The target is a histidine kinase domain-containing protein, from a family best known for relaying signals by phosphoryl transfer. The site is a long, mostly helical surface with hydrophobic stretches bordered by charged residues, and the binder is a 94-residue minibinder of two helices joined by a loop. All structures and binding outcomes here are computed, with no measured affinity behind them.

Target sequence: MLRDISDRKQTENLIKASLKEKEMLLKEIHHRVKNNLQIVSSLLSLQSAYINDAAVRAVFKDSQSRVESMAFMHEHLYQSKDLEKIDLASYIQTLAANLFISYGVNSHTIGLNIGVDNVFLNIDTAIPCGLIVNELVSNALKHAFPAGLKGQINISLQPESDSELLLIVSDNGIGFPENLDFRNTATLGLRLVNTLTAQLGGTIELLRGAGTSFRITFGKGG

Starting binder: EEEERERRERRIEELLERLEEDARLYSSVFKLPYILYKLTVELLEKHADGGDESSEEFREMVREFKRRMQRVIERLEEFLEEIEEKIEEFKRRR

Computed backbone of the complex, before any changes:
């Protein structure tokens, strides 16, 4: 009897220790991600403070801004209940809304249309996809509608085949500069878009005309 | 009593599933700072090649930035490996 109680108590203690260890690791992972992104942001900020050249300082400030976007995406996705099936419609809507707030844009000046219907992706595909949207929408908000020009930004993500998706980010603004090659540009944002597209194993195409349209084809992942 | 044990066992499985999900989130998010670091260095080095900078002072700044960022990246990779090892250890349970 005393031996049975001791064995059962020892088993209960082992289970409790296992639960606590796993809960501690969950908490540590979340805190470590937040802390590490903060460290990266702080390093970029400190380096920019030592720089006299405005072009070089802008590179560090642009990089810091992207780290902050990554931190926002991580926090949003961390709240998700299923990281194997991320609802891209909700995710893209949240990213775009945050960008409109950050640029001080209301929907009466620049409209936002999002056509993402029943697209669910794993985290390894969703994160690069969301960052590409973040960069392309940011470009449109910064450059497509100068001096209070009104217009529209469209985001669509639709199946192109059983295994591939087509992402389109377009605007009806003043258009992408004729003298710039988006594949070989000095801007950090477009370099990131090209890198992330390659990471997805995808292709990217720029359509000029009445505005700017980027078309990106990539695998659903999995 | 048996129901309580089953509830605890379900909780352990839920925690393991979440740990695997969080490790994937960490790994995926961490790839982005690494990509960003590489692109930042590329832009800085391209600027040095095309500019009228004090090349040694600027190059030393870029080297120091690279050194600091590489240490951060190495720590993150080590932590990810530690997480993955711990998760595999938990999966081998009993």

## Mutant 1: Leu43Glu

Binder Leu43, late in the first helix, packs against target Val59, Ala186, Leu188 and Arg191. With glutamate here, predicted binding is reduced, and no reliable bound arrangement emerges. Burying a carboxylate among mostly nonpolar neighbours probably costs more than the arginine can repay.

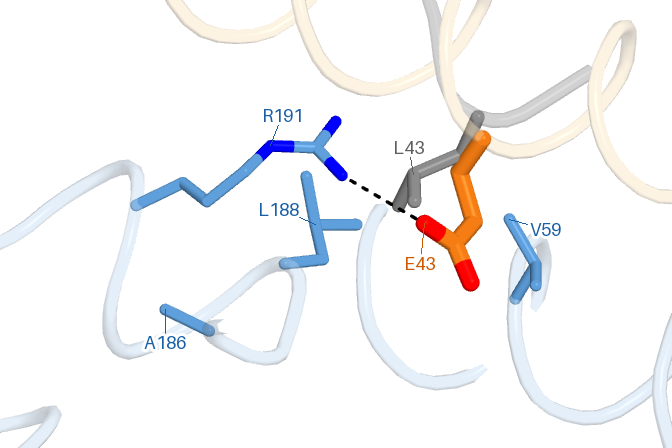
Leu43Glu beside target Val59, Ala186, Leu188 and Arg191, with the old side chain gray, the new one orange and target residues blue. Here and below, any dashes link polar atoms that lie close in one sampled model; some don't hold up in repeat predictions, and the text doesn't count them.

## Mutant 2: Leu36Tyr

Two turns earlier, binder Leu36 sits among target Ser63, Arg66, Met70 and Leu188. Tyrosine gives a much lower predicted affinity, and the binder cannot be placed with confidence. The space seems closely matched to leucine, making a rigid, hydroxyl-tipped ring hard to accommodate.

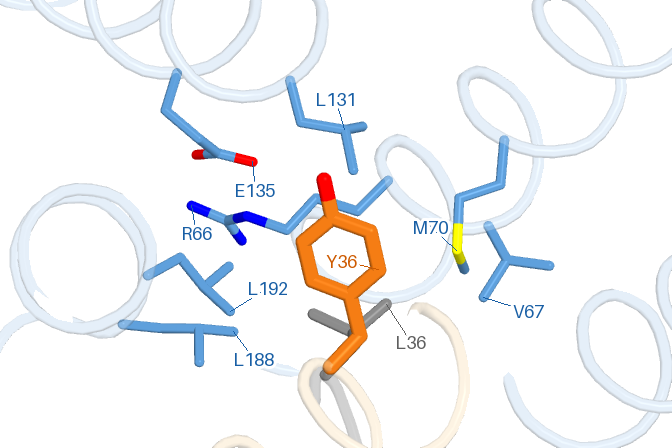
Leu36Tyr with target Arg66, Val67, Met70, Leu131, Glu135, Leu188 and Leu192.

## Mutant 3: Leu32Ile

Binder Leu32 meets a hydrophobic patch of target Met70, Ile127 and Leu131. The predicted effect of isoleucine is strongly negative, leaving no dependable model of the complex. The two residues are isomers, so shape is the likely cause: isoleucine branches next to the backbone and may fill the patch poorly.

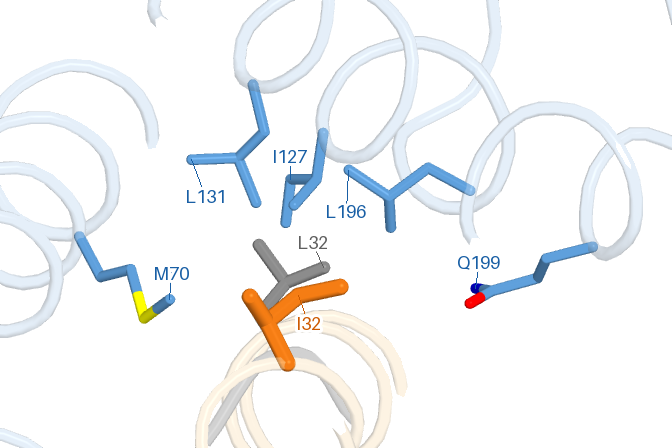
Leu32Ile with target Met70, Ile127, Leu131, Leu196 and Gln199.

## Mutant 4: Phe79Gln

On the binder's second helix, Phe79 lies against target Glu28, Ile29 and Arg32. Glutamine is expected to help, and this mutant becomes the running best. Gln79 still rests on target Arg32 and adds a hydrogen bond to target Asn36, so an amide seems to suit this polar edge. Binder Tyr26 also gains target Ile29, and binder Phe30 gains target Val33 and Asn36, perhaps because removing the ring lets them settle closer.

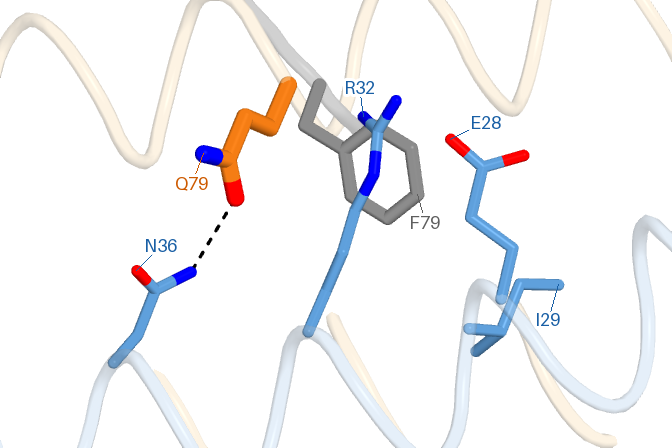
Phe79Gln with target Glu28, Ile29, Arg32 and Asn36.

## Mutant 5: Leu15Met

Binder Leu15, early in the first helix, contacts target Leu19, Lys22 and Glu23. Predicted binding is reduced with methionine. It keeps the two charged neighbours but loses target Leu19, while the salt bridge from binder Arg11 to target Glu23 and some binder Phe30 packing disappear. Despite a new salt bridge from binder Arg8 to target Glu12, the flexible chain may seat this end less well.

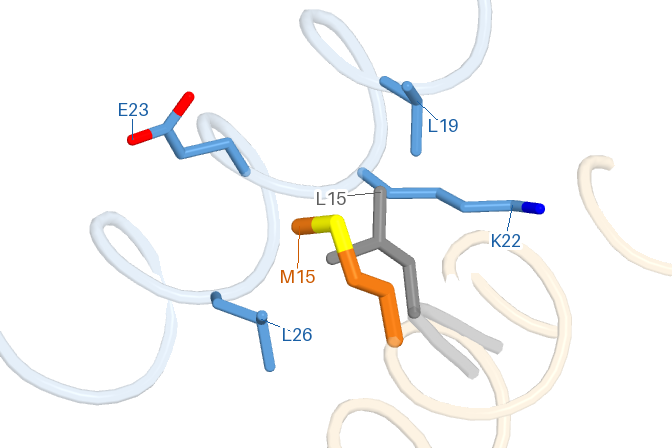
Leu15Met with target Leu19, Lys22, Glu23 and Leu26.

## Mutant 6: Asp22His

Binder Asp22, in the first helix, holds its charge against target Leu26 and Ile29. Histidine improves predicted binding and joins Gln79 in the running best. The ring keeps those contacts and also reaches target Tyr78 and Leu83. A larger, mostly neutral side chain plausibly fits these nonpolar surroundings better, even though binder Arg18 loses its hydrogen bonds to the backbone of target Tyr78 and Ser80.

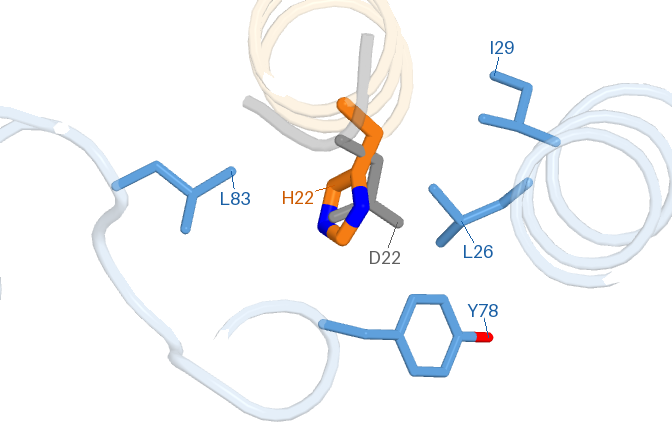
Asp22His with target Leu26, Ile29, Tyr78 and Leu83.

## Mutant 7: Ile87Thr

Binder Ile87, late in the second helix, only grazes target Leu25. Threonine is expected to hurt. Its direct contact is just as marginal, but binder Phe30 loses target Val33, Asn36 and Leu37. The effect may be indirect, through weaker packing between the binder's own helices.

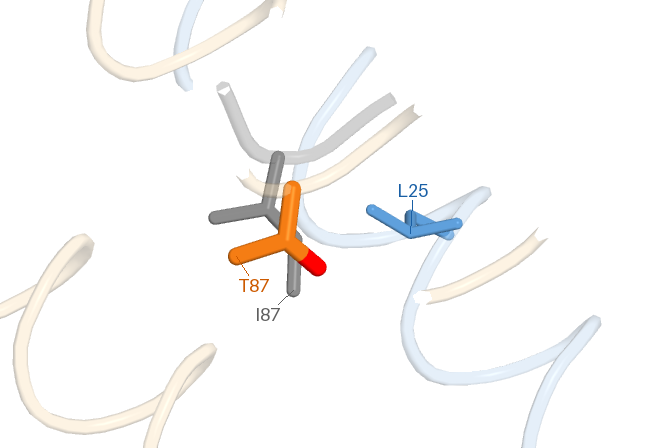
Ile87Thr beside target Leu25.

## Mutant 8: Leu39Phe

In the first helix, binder Leu39 rests on target Leu188, Arg191 and Leu192. Predicted affinity is far lower with phenylalanine. The ring retains these partners and adds target Thr195, yet binder Leu43 loses target Val59 and Arg191, and binder Leu44 loses target Val59. The extra bulk probably props the next turn of helix off the surface.

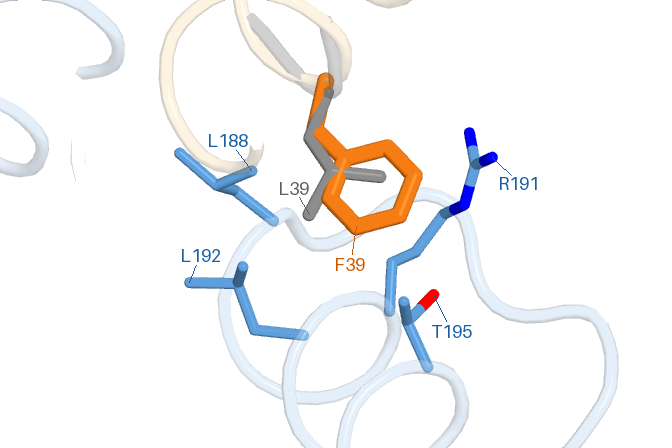
Leu39Phe with target Leu188, Arg191, Leu192 and Thr195.

## Mutant 9: Ser28Thr

Binder Ser28, midway along the first helix, hydrogen-bonds to target Asp124. Threonine leaves predicted binding essentially unchanged, so serine stays. Thr28 preserves the bond and touches target Ile123 and Ile127, and binder Arg24 gains a salt bridge to target Asp124. Either small hydroxyl side chain seems adequate.

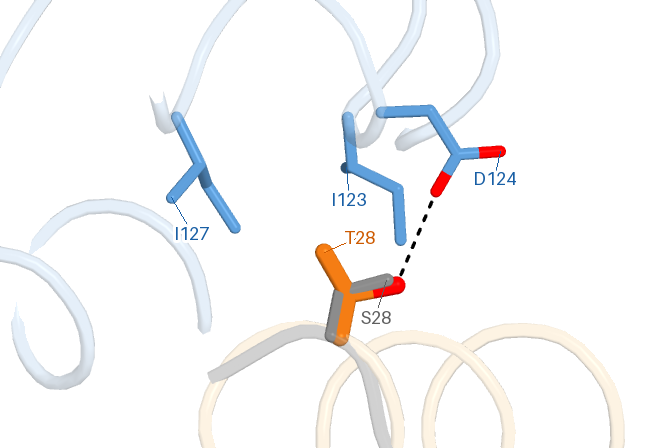
Ser28Thr with target Ile123, Asp124 and Ile127.

## Mutant 10: Phe65Leu

From the second helix, binder Phe65 covers target Leu44, Gln47 and Phe60. Leucine is expected to reduce affinity sharply, and no convincing binding mode is found. It probably lacks the broad, flat face needed to span this patch and pack against the target's ring.

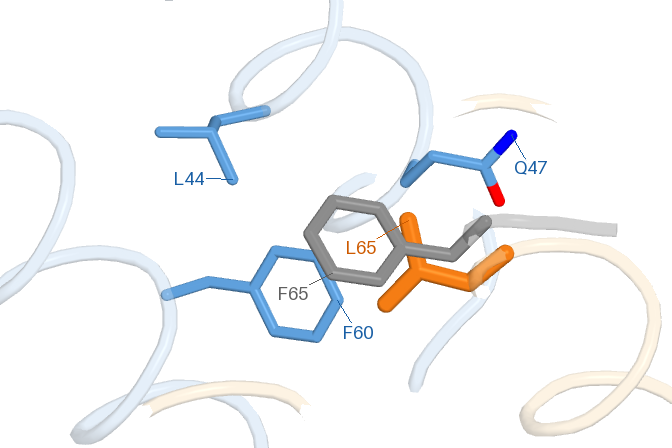
Phe65Leu with target Leu44, Gln47 and Phe60.

## Mutant 11: Lys31Arg

Binder Lys31, in the first helix, makes only glancing contact with target Asp124. The predicted effect of arginine is neutral, and lysine is retained. Arg31 does form a salt bridge with that aspartate, but the cost of shedding water may cancel the gain.

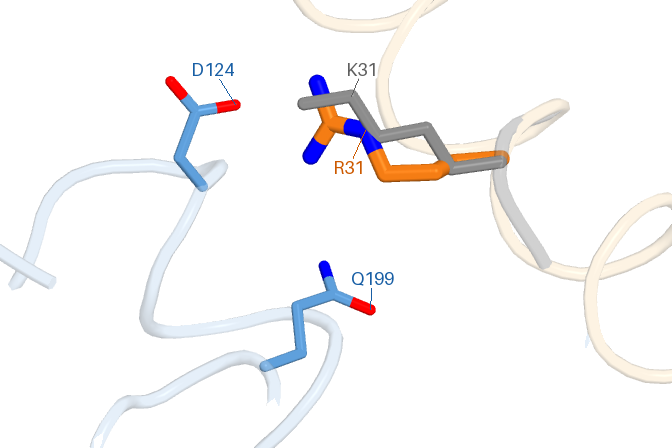
Lys31Arg with target Asp124 and Gln199.

## Mutant 12: Ile12Leu

Near the start of the binder, Ile12 leans on target Ile15, Leu19 and Lys22. Predicted affinity is about the same with leucine, which is not carried forward. Leu12 adds target Ser18, while binder Leu16 loses target Lys22. This end of the interface appears less particular about branching than position 32.

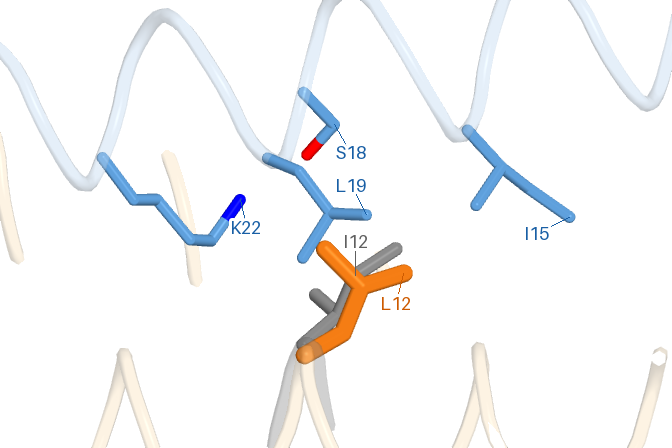
Ile12Leu with target Ile15, Ser18, Leu19 and Lys22.

## Mutant 13: Leu36Ala

This mutant returns to binder Leu36 and its place among target Ser63, Arg66, Met70 and Leu188. Predicted binding is greatly reduced with alanine, and the binder's placement becomes uncertain. A methyl group would leave a cavity; together with the tyrosine result, this suggests a pocket that needs filling but has little room to spare.

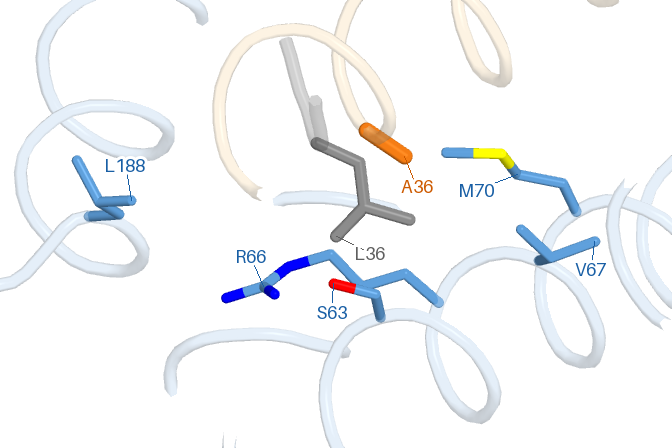
Leu36Ala with target Ser63, Arg66, Val67, Met70 and Leu188.

## Mutant 14: Leu25His

Binder Leu25, in the first helix, nestles against target His74, Leu77 and Leu83. Histidine has a large negative predicted effect. It gives up those partners for target Asp124, and binder Tyr26 loses its hydrogen bond to target Asn36. The polar ring apparently cannot replace leucine in this largely hydrophobic recess, and nearby contacts suffer as the binder shifts.

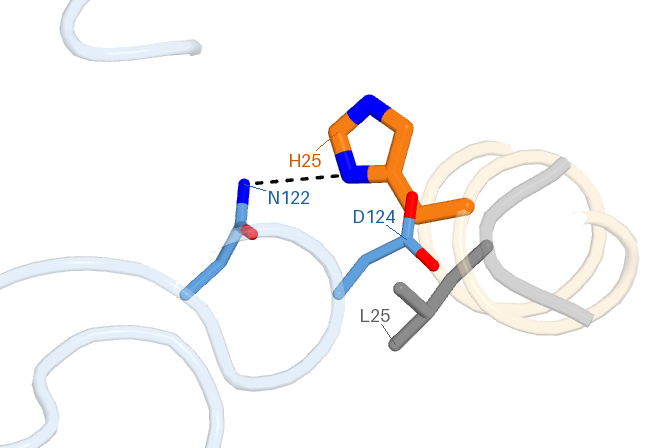
Leu25His with target Asn122 and Asp124, the old binder overlaid on the new pose.

## Mutant 15: Leu76Phe

In the second helix, binder Leu76 touches target Asn36. Phenylalanine is expected to enhance affinity and enters the running best alongside His22 and Gln79. The ring keeps that contact and extends to target Val40, while binder Phe65 picks up target Leu43. There seems to be spare room here, which the larger side chain fills.

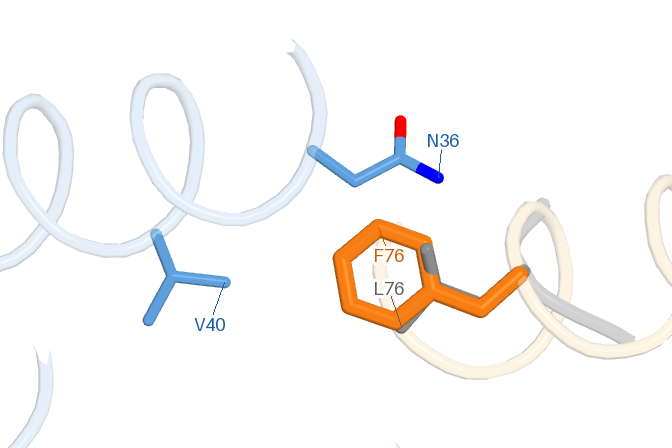
Leu76Phe with target Asn36 and Val40.

## Mutant 16: Leu16Ile

Binder Leu16, early in the first helix, lies along target Lys22. Predicted binding hardly moves with isoleucine, and the running best stands. The contact persists, presumably because either residue can rest on the lysine's flexible stem.

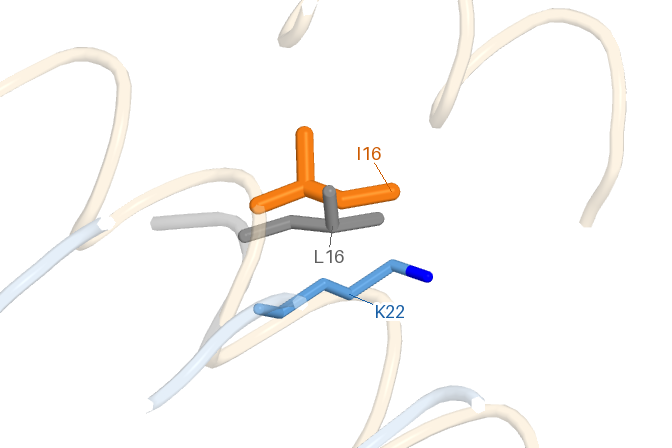
Leu16Ile beside target Lys22.

## Mutant 17: Glu9Arg

Binder Glu9, near the beginning of the first helix, has no persistent target partner. Reversing its charge leaves predicted affinity much as it was, so glutamate remains. Arg9 finds no partner either and is probably too remote to matter.

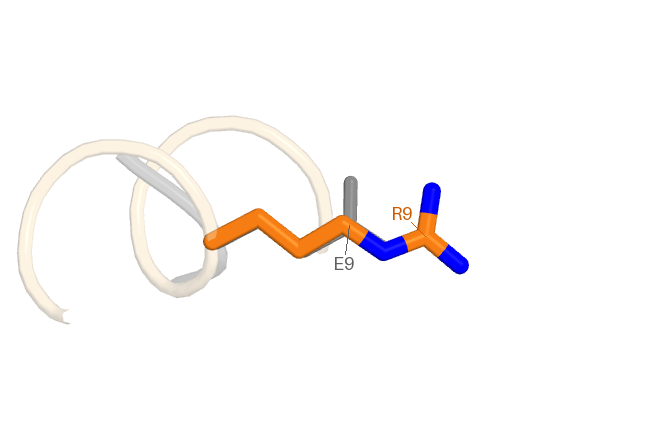
Glu9Arg, with no target residue close enough to be drawn.

## Mutant 18: Arg5Ala

A turn earlier, binder Arg5 also lacks a lasting contact with the target. Alanine makes no appreciable difference to predicted binding and is not kept. It too stays clear of the target, consistent with a position outside the interface.

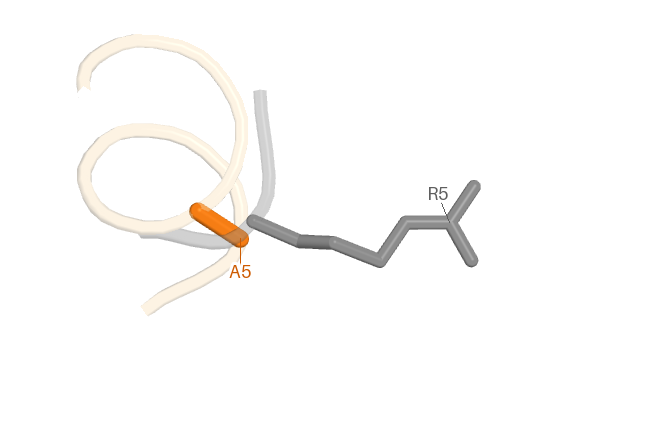
Arg5Ala, with no target residue near enough to show.

## The final design

The overall best is Asp22His/Leu76Phe/Phe79Gln. Its predicted binding is greatly improved over the starting design, and its interface is modelled with confidence.

Final binder: EEEERERRERRIEELLERLEEHARLYSSVFKLPYILYKLTVELLEKHADGGDESSEEFREMVREFKRRMQRVIERFEEQLEEIEEKIEEFKRRR

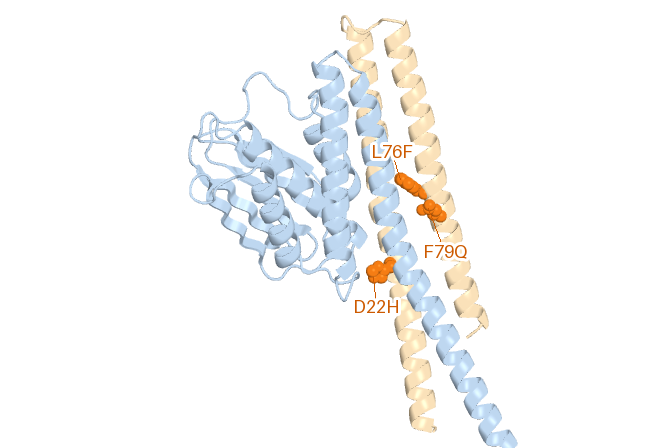
The whole final complex, target pale blue and binder pale orange, with the side chains changed from the start as orange spheres.

## What this target wants

The predictions favor a closely fitted row of leucines at binder positions 25, 32, 36, 39 and 43, running from target His74 and Leu77, past Met70 and Leu131, to Leu188 and Val59. On the second helix they favor phenylalanine at 65 against target Phe60 and at 76 against target Val40. They also prefer histidine to aspartate at binder 22, beside target Leu26 and Tyr78, and glutamine to phenylalanine at binder 79, where it can hydrogen-bond to target Asn36. Binder Leu15 and Ile87 appear worth keeping as supports.

The changes predicted to hurt most disturb that fit: rings at binder 36 or 39, smaller side chains at 36 or 65, branching next to the backbone at 32, and a polar ring at 25. A negative charge at 43 is also disfavored. Conservative changes at binder 12, 16, 28 and 31 are tolerated without predicted gain, and positions 5 and 9 appear free to vary.